The target was a DUF5063 domain-containing protein from Bacteroidales, possibly just one domain of it. Its binding site spanned helices, strands and loops, mixing many acidic side chains with basic, polar and hydrophobic ones.

Target sequence: MDERIYSKNIIEFVTVSAEYCAFIERTPELERDEFIDKIIKILPLLYLKATLLSPEEPEEEGYTERFVTESLYETIRLNMESLLGEDDNYLEVFQTDMKYSETPLAASISEGLADIYQDLKDFISIYRLGNEPQMLEALYICYENFVSYWGQQLVNVLRALHNIKYSPNDDEDDEDDDHCDCGHHHHHHTQSSHYTDIFGHQQGDDDIFDKLNDDVD

Starting minibinder, 88 residues: GEVLSKTARKVLKKKLKQIAMDEEGLSPDDADAYADAKLQDYVNWGIIEFTDEDDDEQAEQAEEFFPEVTSFKEFRIALRRFLRFLAQ

Folding the sequences together gives this model.
């Protein structure tokens, strides 16, 4: 038995990868809030399991084949885009990488989730075939892509999803003008756009006292 | 979204078309249409905005970011790197 491809950490990563892919494939069967409620739990677990990997570089290369076609990728992406609607677009914050730019970049949640899906689906499809040299190479490639690409994508998308799920949905008055008589104001919070402005949901704890106003009703 | 010149757009389209033919087996006409549709998706998402002006320097920069891209995944990764470069 080769611990390089059958260790507990690797088997657990395969398991969560399969759960992610199966969940994403069920997008047409889900409503928006249900999708968000579940994906926001899956992503942290996937991230955790990926960080526990330390695969060895394979001695030979070139065994792996692509499984996710562009047609499948676009089907998966379009299903999520349709479900998320206007919430699919967000402004991506680059911590260290923003040394090149003071301006965040526009990004798509469905594209980020589909990119992760493509890497995981290719990996688990090869892993399930049981050819150990191919499994080792596929695991290594998937992990290297986690480090160089989709790990950061996961964190960015998770932050965007957190903002969607936990932003106050306050269509009552904003608390700024309570002077006039307790709660008569119809201040439309969706207009304030400072939810989308909160790239500083990196200020998450601070946001609590800042944004909430009692009238999340 | 980042602003790209007409000449940079041609670089991106040429690469997308080649990938569509090589990786998905599309005919030249279908690959051409796919590449246009994909670029329009980026415009619709607000990631890119195209102008009608030529900018040969930007086109050369684009060539440097996409020279060995052979898959749509590699294209998406290269595009993000290029857009980060332009946003500085």
């Amino acid at each position: 038995m080769d611990e390089r491809i059958y260790s507990k950490n690797i088997i657990e990563f395969v398991t969560v990868s399969a759960e992610y892919c199966a969940f994403i494939e069920r997008t047409p069967e889900l409503e928006r809030d249900e999708f968000i409620d579940k994906i926001i739990k899956i992503l942290p677990l996937l991230y955790l399991k990926a960080t526990l990997l330390s695969p060895e570089e394979p001695e030979e290369e070139g065994y792996t084949e692509r499984f996710v076609t562009e047609s499948l990728y676009e089907t998966i992406r379009l299903n999520m885009e349709s479900l998320l609607g206007e919430d699919d677009n967000y402004l991506e914050v680059f911590q260290t990488d923003m040394k090149y730019s003071e301006t965040p970049l526009a990004a798509s949640i469905s594209e980020g989730l589909a990119d992760i899906y493509q890497d995981l689906k290719d990996f688990i499809s090869i892993y399930r075939l049981g050819n150990e040299p191919q499994m080792l190479e596929a695991l290594y490639i998937c992990y290297e892509n986690f480090v160089s690409y989709w790990g950061q994508q996961l964190v960015n998308v998770l932050r965007a999803l957190h903002n969607i799920k936990y932003s106050p949905n306050d269509d009552e008055d904003d608390e700024d003008d309570d002077h006039c008589d307790c709660g008569h104001h119809h201040h439309h919070h969706t207009q304030s756009s400072h939810y989308t402005d909160i790239f500083g949901h990196q200020q998450g704890d601070d946001d609590i006292f800042d944004k909430l106003n009692d009238d999340v009703d | 979204g980042e602003v790209l010149s007409k000449t940079a757009r041609k670089v991106l389209k040429k690469k997308l078309k080649q990938i569509a033919m090589d990786e998905e087996g599309l005919s030249p006409d279908d690959a051409d249409a796919y590449a246009d549709a994909k670029l329009q998706d980026y415009v619709n998402w607000g990631i890119i905005e195209f102008t009608d002006e030529d900018d040969d320097e930007q086109a050369e920069q684009a060539e440097e970011f996409f020279p060995e891209v052979t898959s749509f995944k590699e294209f998406r990764i290269a595009l993000r790197r290029f857009l980060r470069f332009l946003a500085q």

Every structure here was modelled, and every verdict on binding was a prediction from the modelled interface, not a measurement. Each trial changed the best design so far, called the parent sequence.

## Trial 1: Y42F

Y42F removed a hydroxyl from the binder's second helix, where the tyrosine grazed target E111. The variant underperformed in silico. F42 made no lasting contact, and binder W45 lost its hydrogen bond to target E81, so the hydroxyl may have helped position nearby residues.

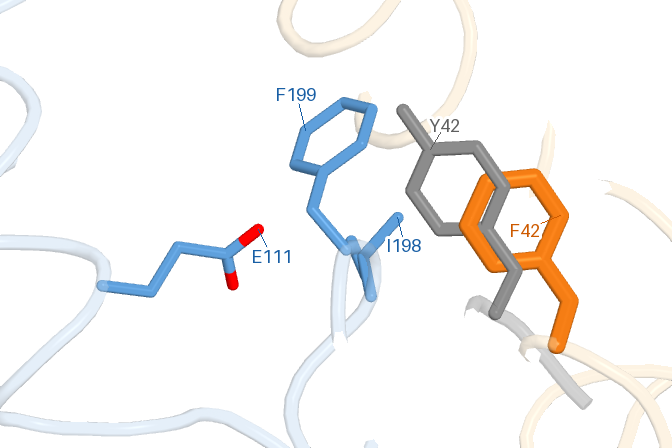
Y42F, with the old side chain gray, the new one orange, and target E111, I198 and F199 blue. The close-ups each come from a single predicted structure, whose polar contacts are dashed; the description keeps to bonds found in a majority of the models.

## Trial 2: W45S and F72R

Binder W45 lay against target R77 and E111 and hydrogen-bonded to E81, while F72, in the binder's fourth helix, rested on target E70. The calculation disfavored W45S with F72R. R72 added a salt bridge to E70, but S45 made only a backbone hydrogen bond to target N89, and binder I47 left target A106. Lost packing may have outweighed the new bridge.

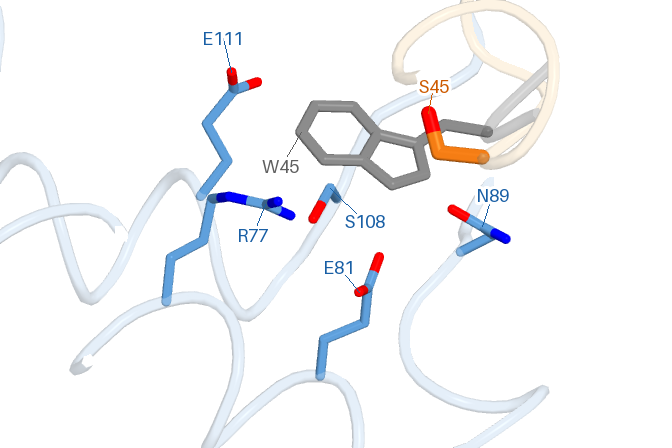
W45S near target R77, E81, N89 and E111.

## Trial 3: Y34K

Y34K replaced a second-helix tyrosine that leaned on target E70 and hydrogen-bonded to it. In silico, the variant roughly matched the parent sequence, which was retained. K34 hardly reached E70, though attraction to the acidic surface perhaps compensated.

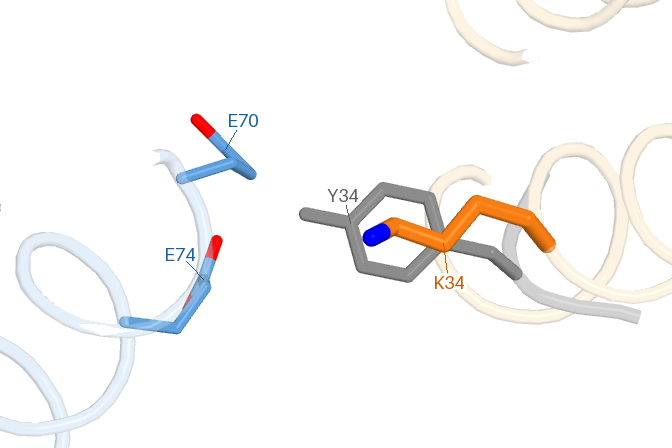
Y34K beside target E70 and E74.

## Trial 4: K73R

K73R altered a fourth-helix lysine that touched target Q118 and formed a salt bridge with D119. The calculation had no clear preference, and lysine stayed. Arginine made the same contacts, suggesting that either positive side chain served.

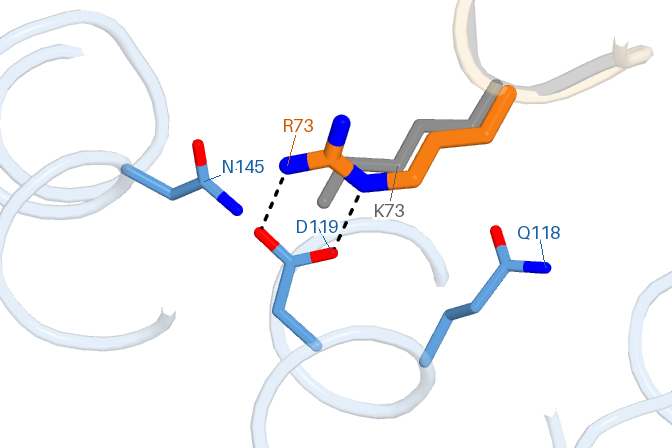
K73R with target Q118, D119 and N145.

## Trial 5: R76V and Q88L

In the binder's fourth helix, R76 formed salt bridges with target E70 and D115, hydrogen-bonded to Y73 and Q118, and pressed against Y73 and E111. The binder's terminal Q88 brushed target S101. Together, R76V and Q88L underperformed severely in silico. The binder could not be placed reliably, plausibly because short, nonpolar valine could not sustain arginine's network, although Q88L was not tested alone.

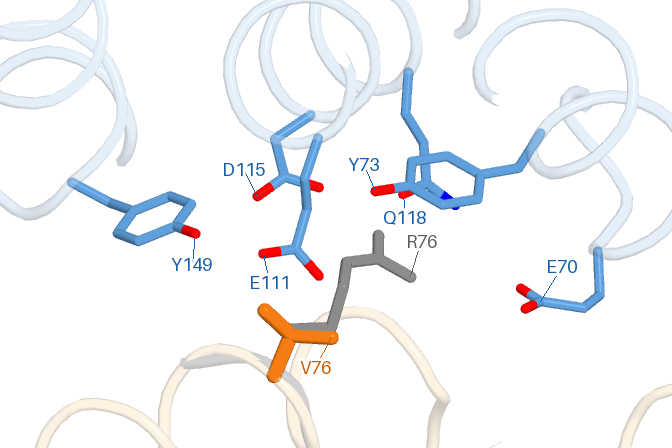
R76V laid onto the earlier design's pose, near target E70, Y73, D115 and Q118.

## Trial 6: W45R

W45R exchanged the second-helix tryptophan that contacted target R77, E81 and E111. This variant far outperformed the parent sequence in silico and replaced it. R45 formed a salt bridge with E111, while binder A87 gained contact with target L105 and binder I47 slipped off target A106. Pairing with the acid apparently outweighed sitting near the positive R77.

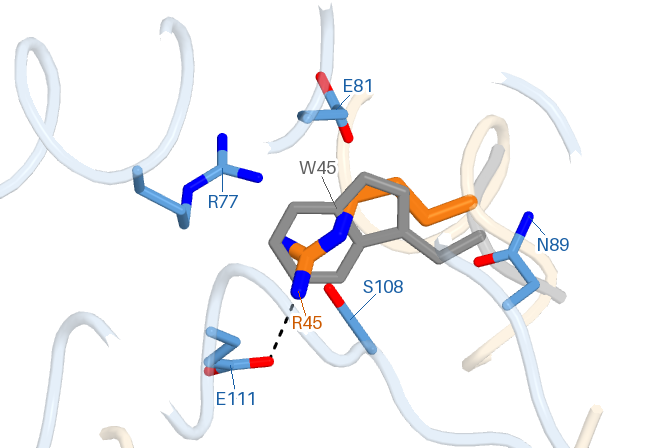
W45R among target R77, E81, S108 and E111.

## Trial 7: F72Y and R76L

F72Y added a hydroxyl to the ring on target E70, and R76L removed the arginine linking target E70, Y73, D115 and Q118. The pair was strongly disfavored by the calculation. No dependable binding arrangement emerged. Leucine's lack of charge and hydrogen-bonding groups was the likelier cause, but the changes were not separated.

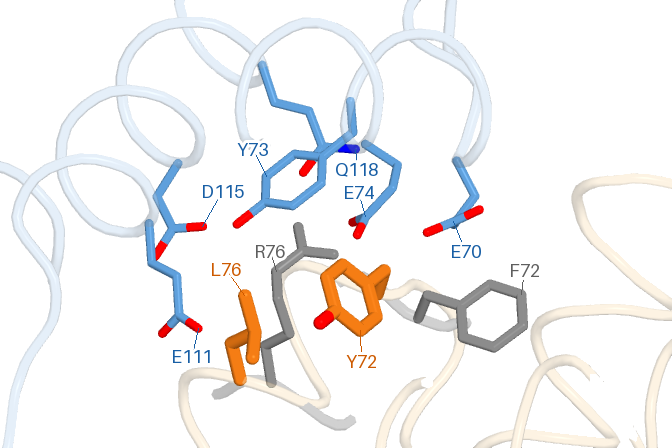
R76L and F72Y near target E70, Y73, D115 and Q118.

## Trial 8: L83V

L83V shortened a fourth-helix leucine that skimmed target L105. It underperformed in silico. Valine did settle against L105, but binder R80 traded target D115 and Y149 for E92. That rearrangement, or valine's poorer fit in helices, may have been responsible.

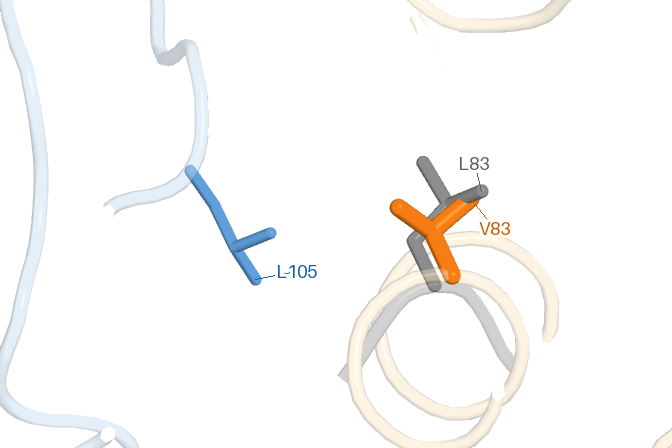
L83V beside target L105.

## Trial 9: R45H and A87Y

R45H replaced the arginine paired with target E111, and A87Y enlarged a fourth-helix alanine touching target T103 and L105. The calculation disfavored this by a wide margin. H45 hydrogen-bonded to target E81 without the E111 bridge, and Y87 kept only T103. Both histidine's usual neutrality and tyrosine's bulk could have contributed.

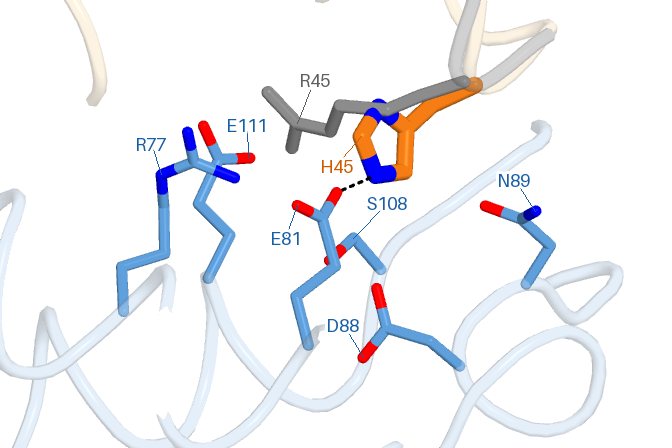
R45H near target R77, E81 and E111.

## Trial 10: E24M and R84K

Binder E24, in the first helix, lightly touched target E70, while fourth-helix R84 hydrogen-bonded to target Q95 and lay against Q95 and L105. E24M with R84K was favored by the calculation, and both entered the parent sequence. M24 and binder Y34 now packed against E70, and K84 kept L105. Removing a negative charge beside E70 plausibly helped, though this trial alone could not assign credit.

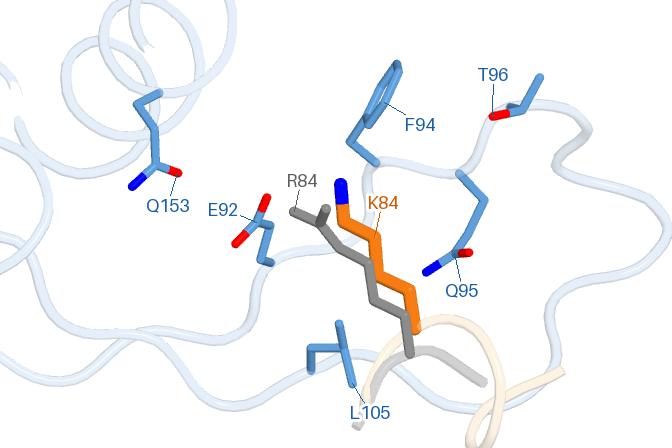
R84K with target F94, Q95 and L105.

## Trial 11: I47M and K84R

I47M changed a loop residue that scarcely met target A106, and K84R restored arginine where lysine touched target L105. The result was about level in silico, so neither was kept. M47 packed against A106 and R84 held L105, but binder R80 lost target Q153, possibly cancelling any gain.

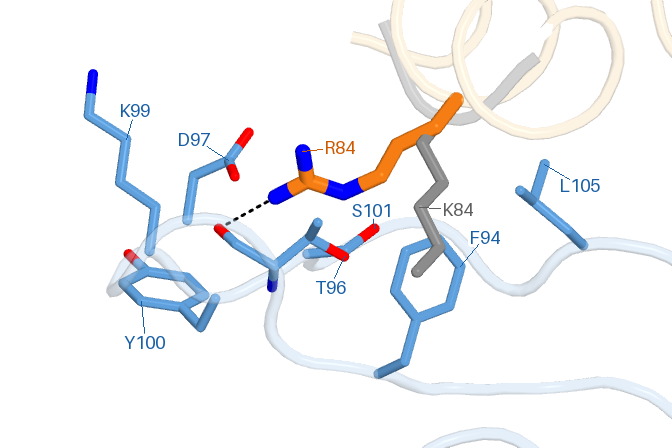
K84R near target F94, D97 and L105.

## Trial 12: I47M

I47M alone replaced the isoleucine at the fringe of target A106. The calculation was essentially indifferent, and isoleucine remained. M47 only brushed target A106 and E111. Since this variant fared similarly with either lysine or arginine at binder position 84, E24M probably explained the gain in trial 10.

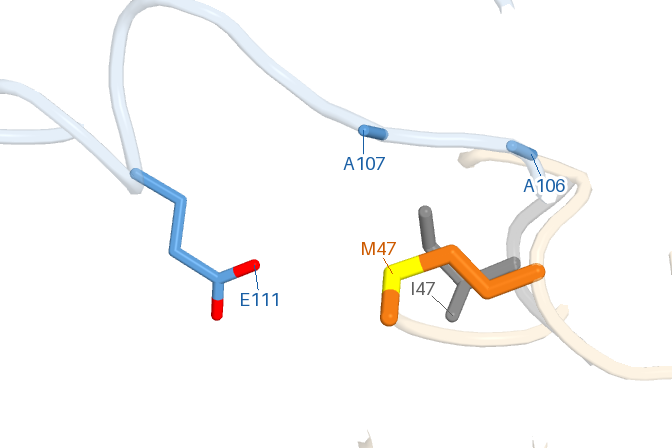
I47M beside target A106, A107 and E111.

## Trial 13: R76F

R76F put an aromatic ring in place of the arginine contacting target Y73, E111, D115 and Q118. In silico it underperformed drastically, leaving the binder's placement uncertain. This single change isolated the position and suggested that bulk could not substitute for charge and hydrogen bonds.

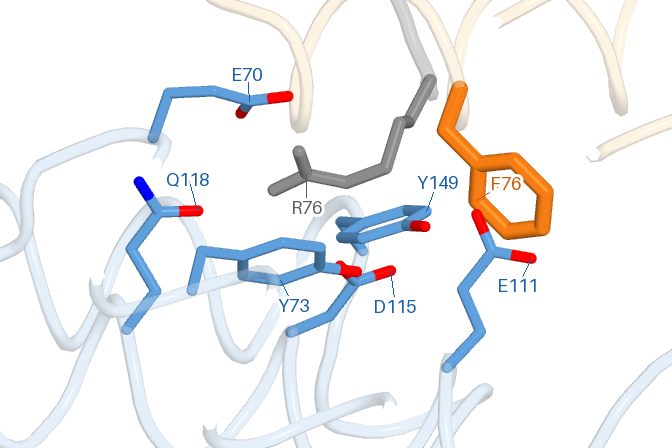
R76F laid onto the earlier design's pose, near target Y73, E111, D115 and Q118.

## Trial 14: R45Y and F72M

Binder R45 now bridged target E81 and E111 and hydrogen-bonded to S108, while binder F72 still rested on target E70. R45Y with F72M was heavily disfavored by the calculation. The binder shifted, with Y45 hydrogen-bonding to target E81 and contacting N89, and M72 making a backbone hydrogen bond to E70. Losing the salt bridges probably hurt, though F72M may have shared the blame.

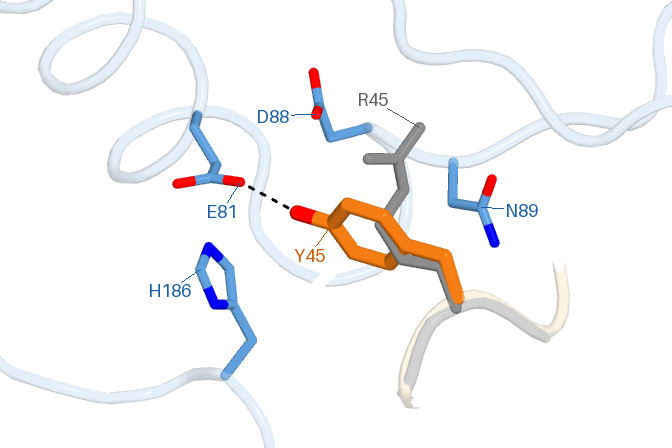
R45Y, with the old binder laid onto the new pose, near target E81, D88 and N89.

## Trial 15: S71E and K84I

S71E placed an acid at a loop position grazing target R66, and K84I replaced the lysine lying on target L105. The variant greatly underperformed in silico. It had no trustworthy pose, so contacts could not explain the result. Both changes made the binder more negative, which may have suited this acidic site poorly.

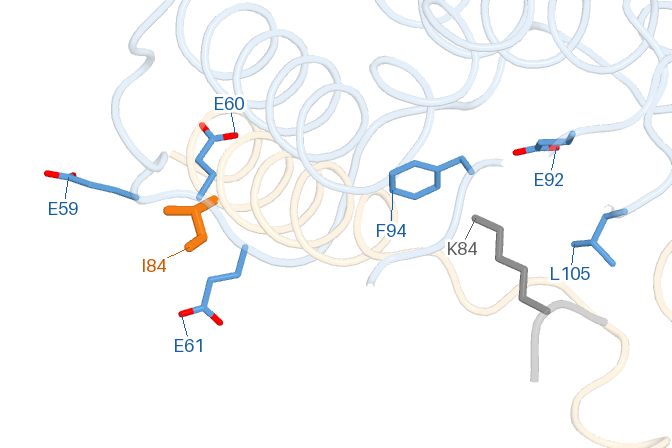
K84I laid onto the earlier design's pose, near target E92, F94 and L105.

## The resulting design

The best design carried E24M, W45R and R84K, and far outperformed the starting binder in silico.

Final sequence: GEVLSKTARKVLKKKLKQIAMDEMGLSPDDADAYADAKLQDYVNRGIIEFTDEDDDEQAEQAEEFFPEVTSFKEFRIALRRFLKFLAQ

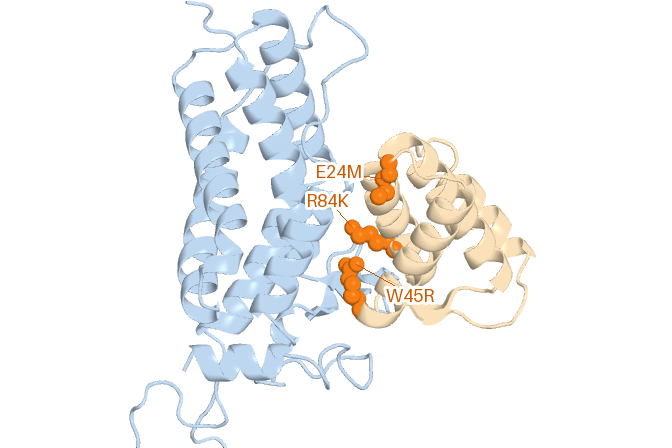
The final complex, with the target pale blue, the binder pale orange, and E24M, W45R and R84K as orange spheres.

The predictions favored positive side chains on the binder's second and fourth helices facing the target's acids. The clearest preferences were arginine at 76, reaching target Y73, D115 and Q118, and arginine at 45, pairing with target E81 and E111. Either lysine or arginine served at binder positions 73 and 84, and uncharged methionine appeared preferable to glutamate at 24, beside target E70. Binder K38, D41 and R80 also formed modelled salt bridges but were never varied.

The calculation argued against hydrophobic replacements at binder position 76, phenylalanine at 42 and valine at 83. Less certainly, because the changes came in pairs, it disfavored serine, histidine or tyrosine at 45, and an acid at 71 combined with loss of the charge at 84.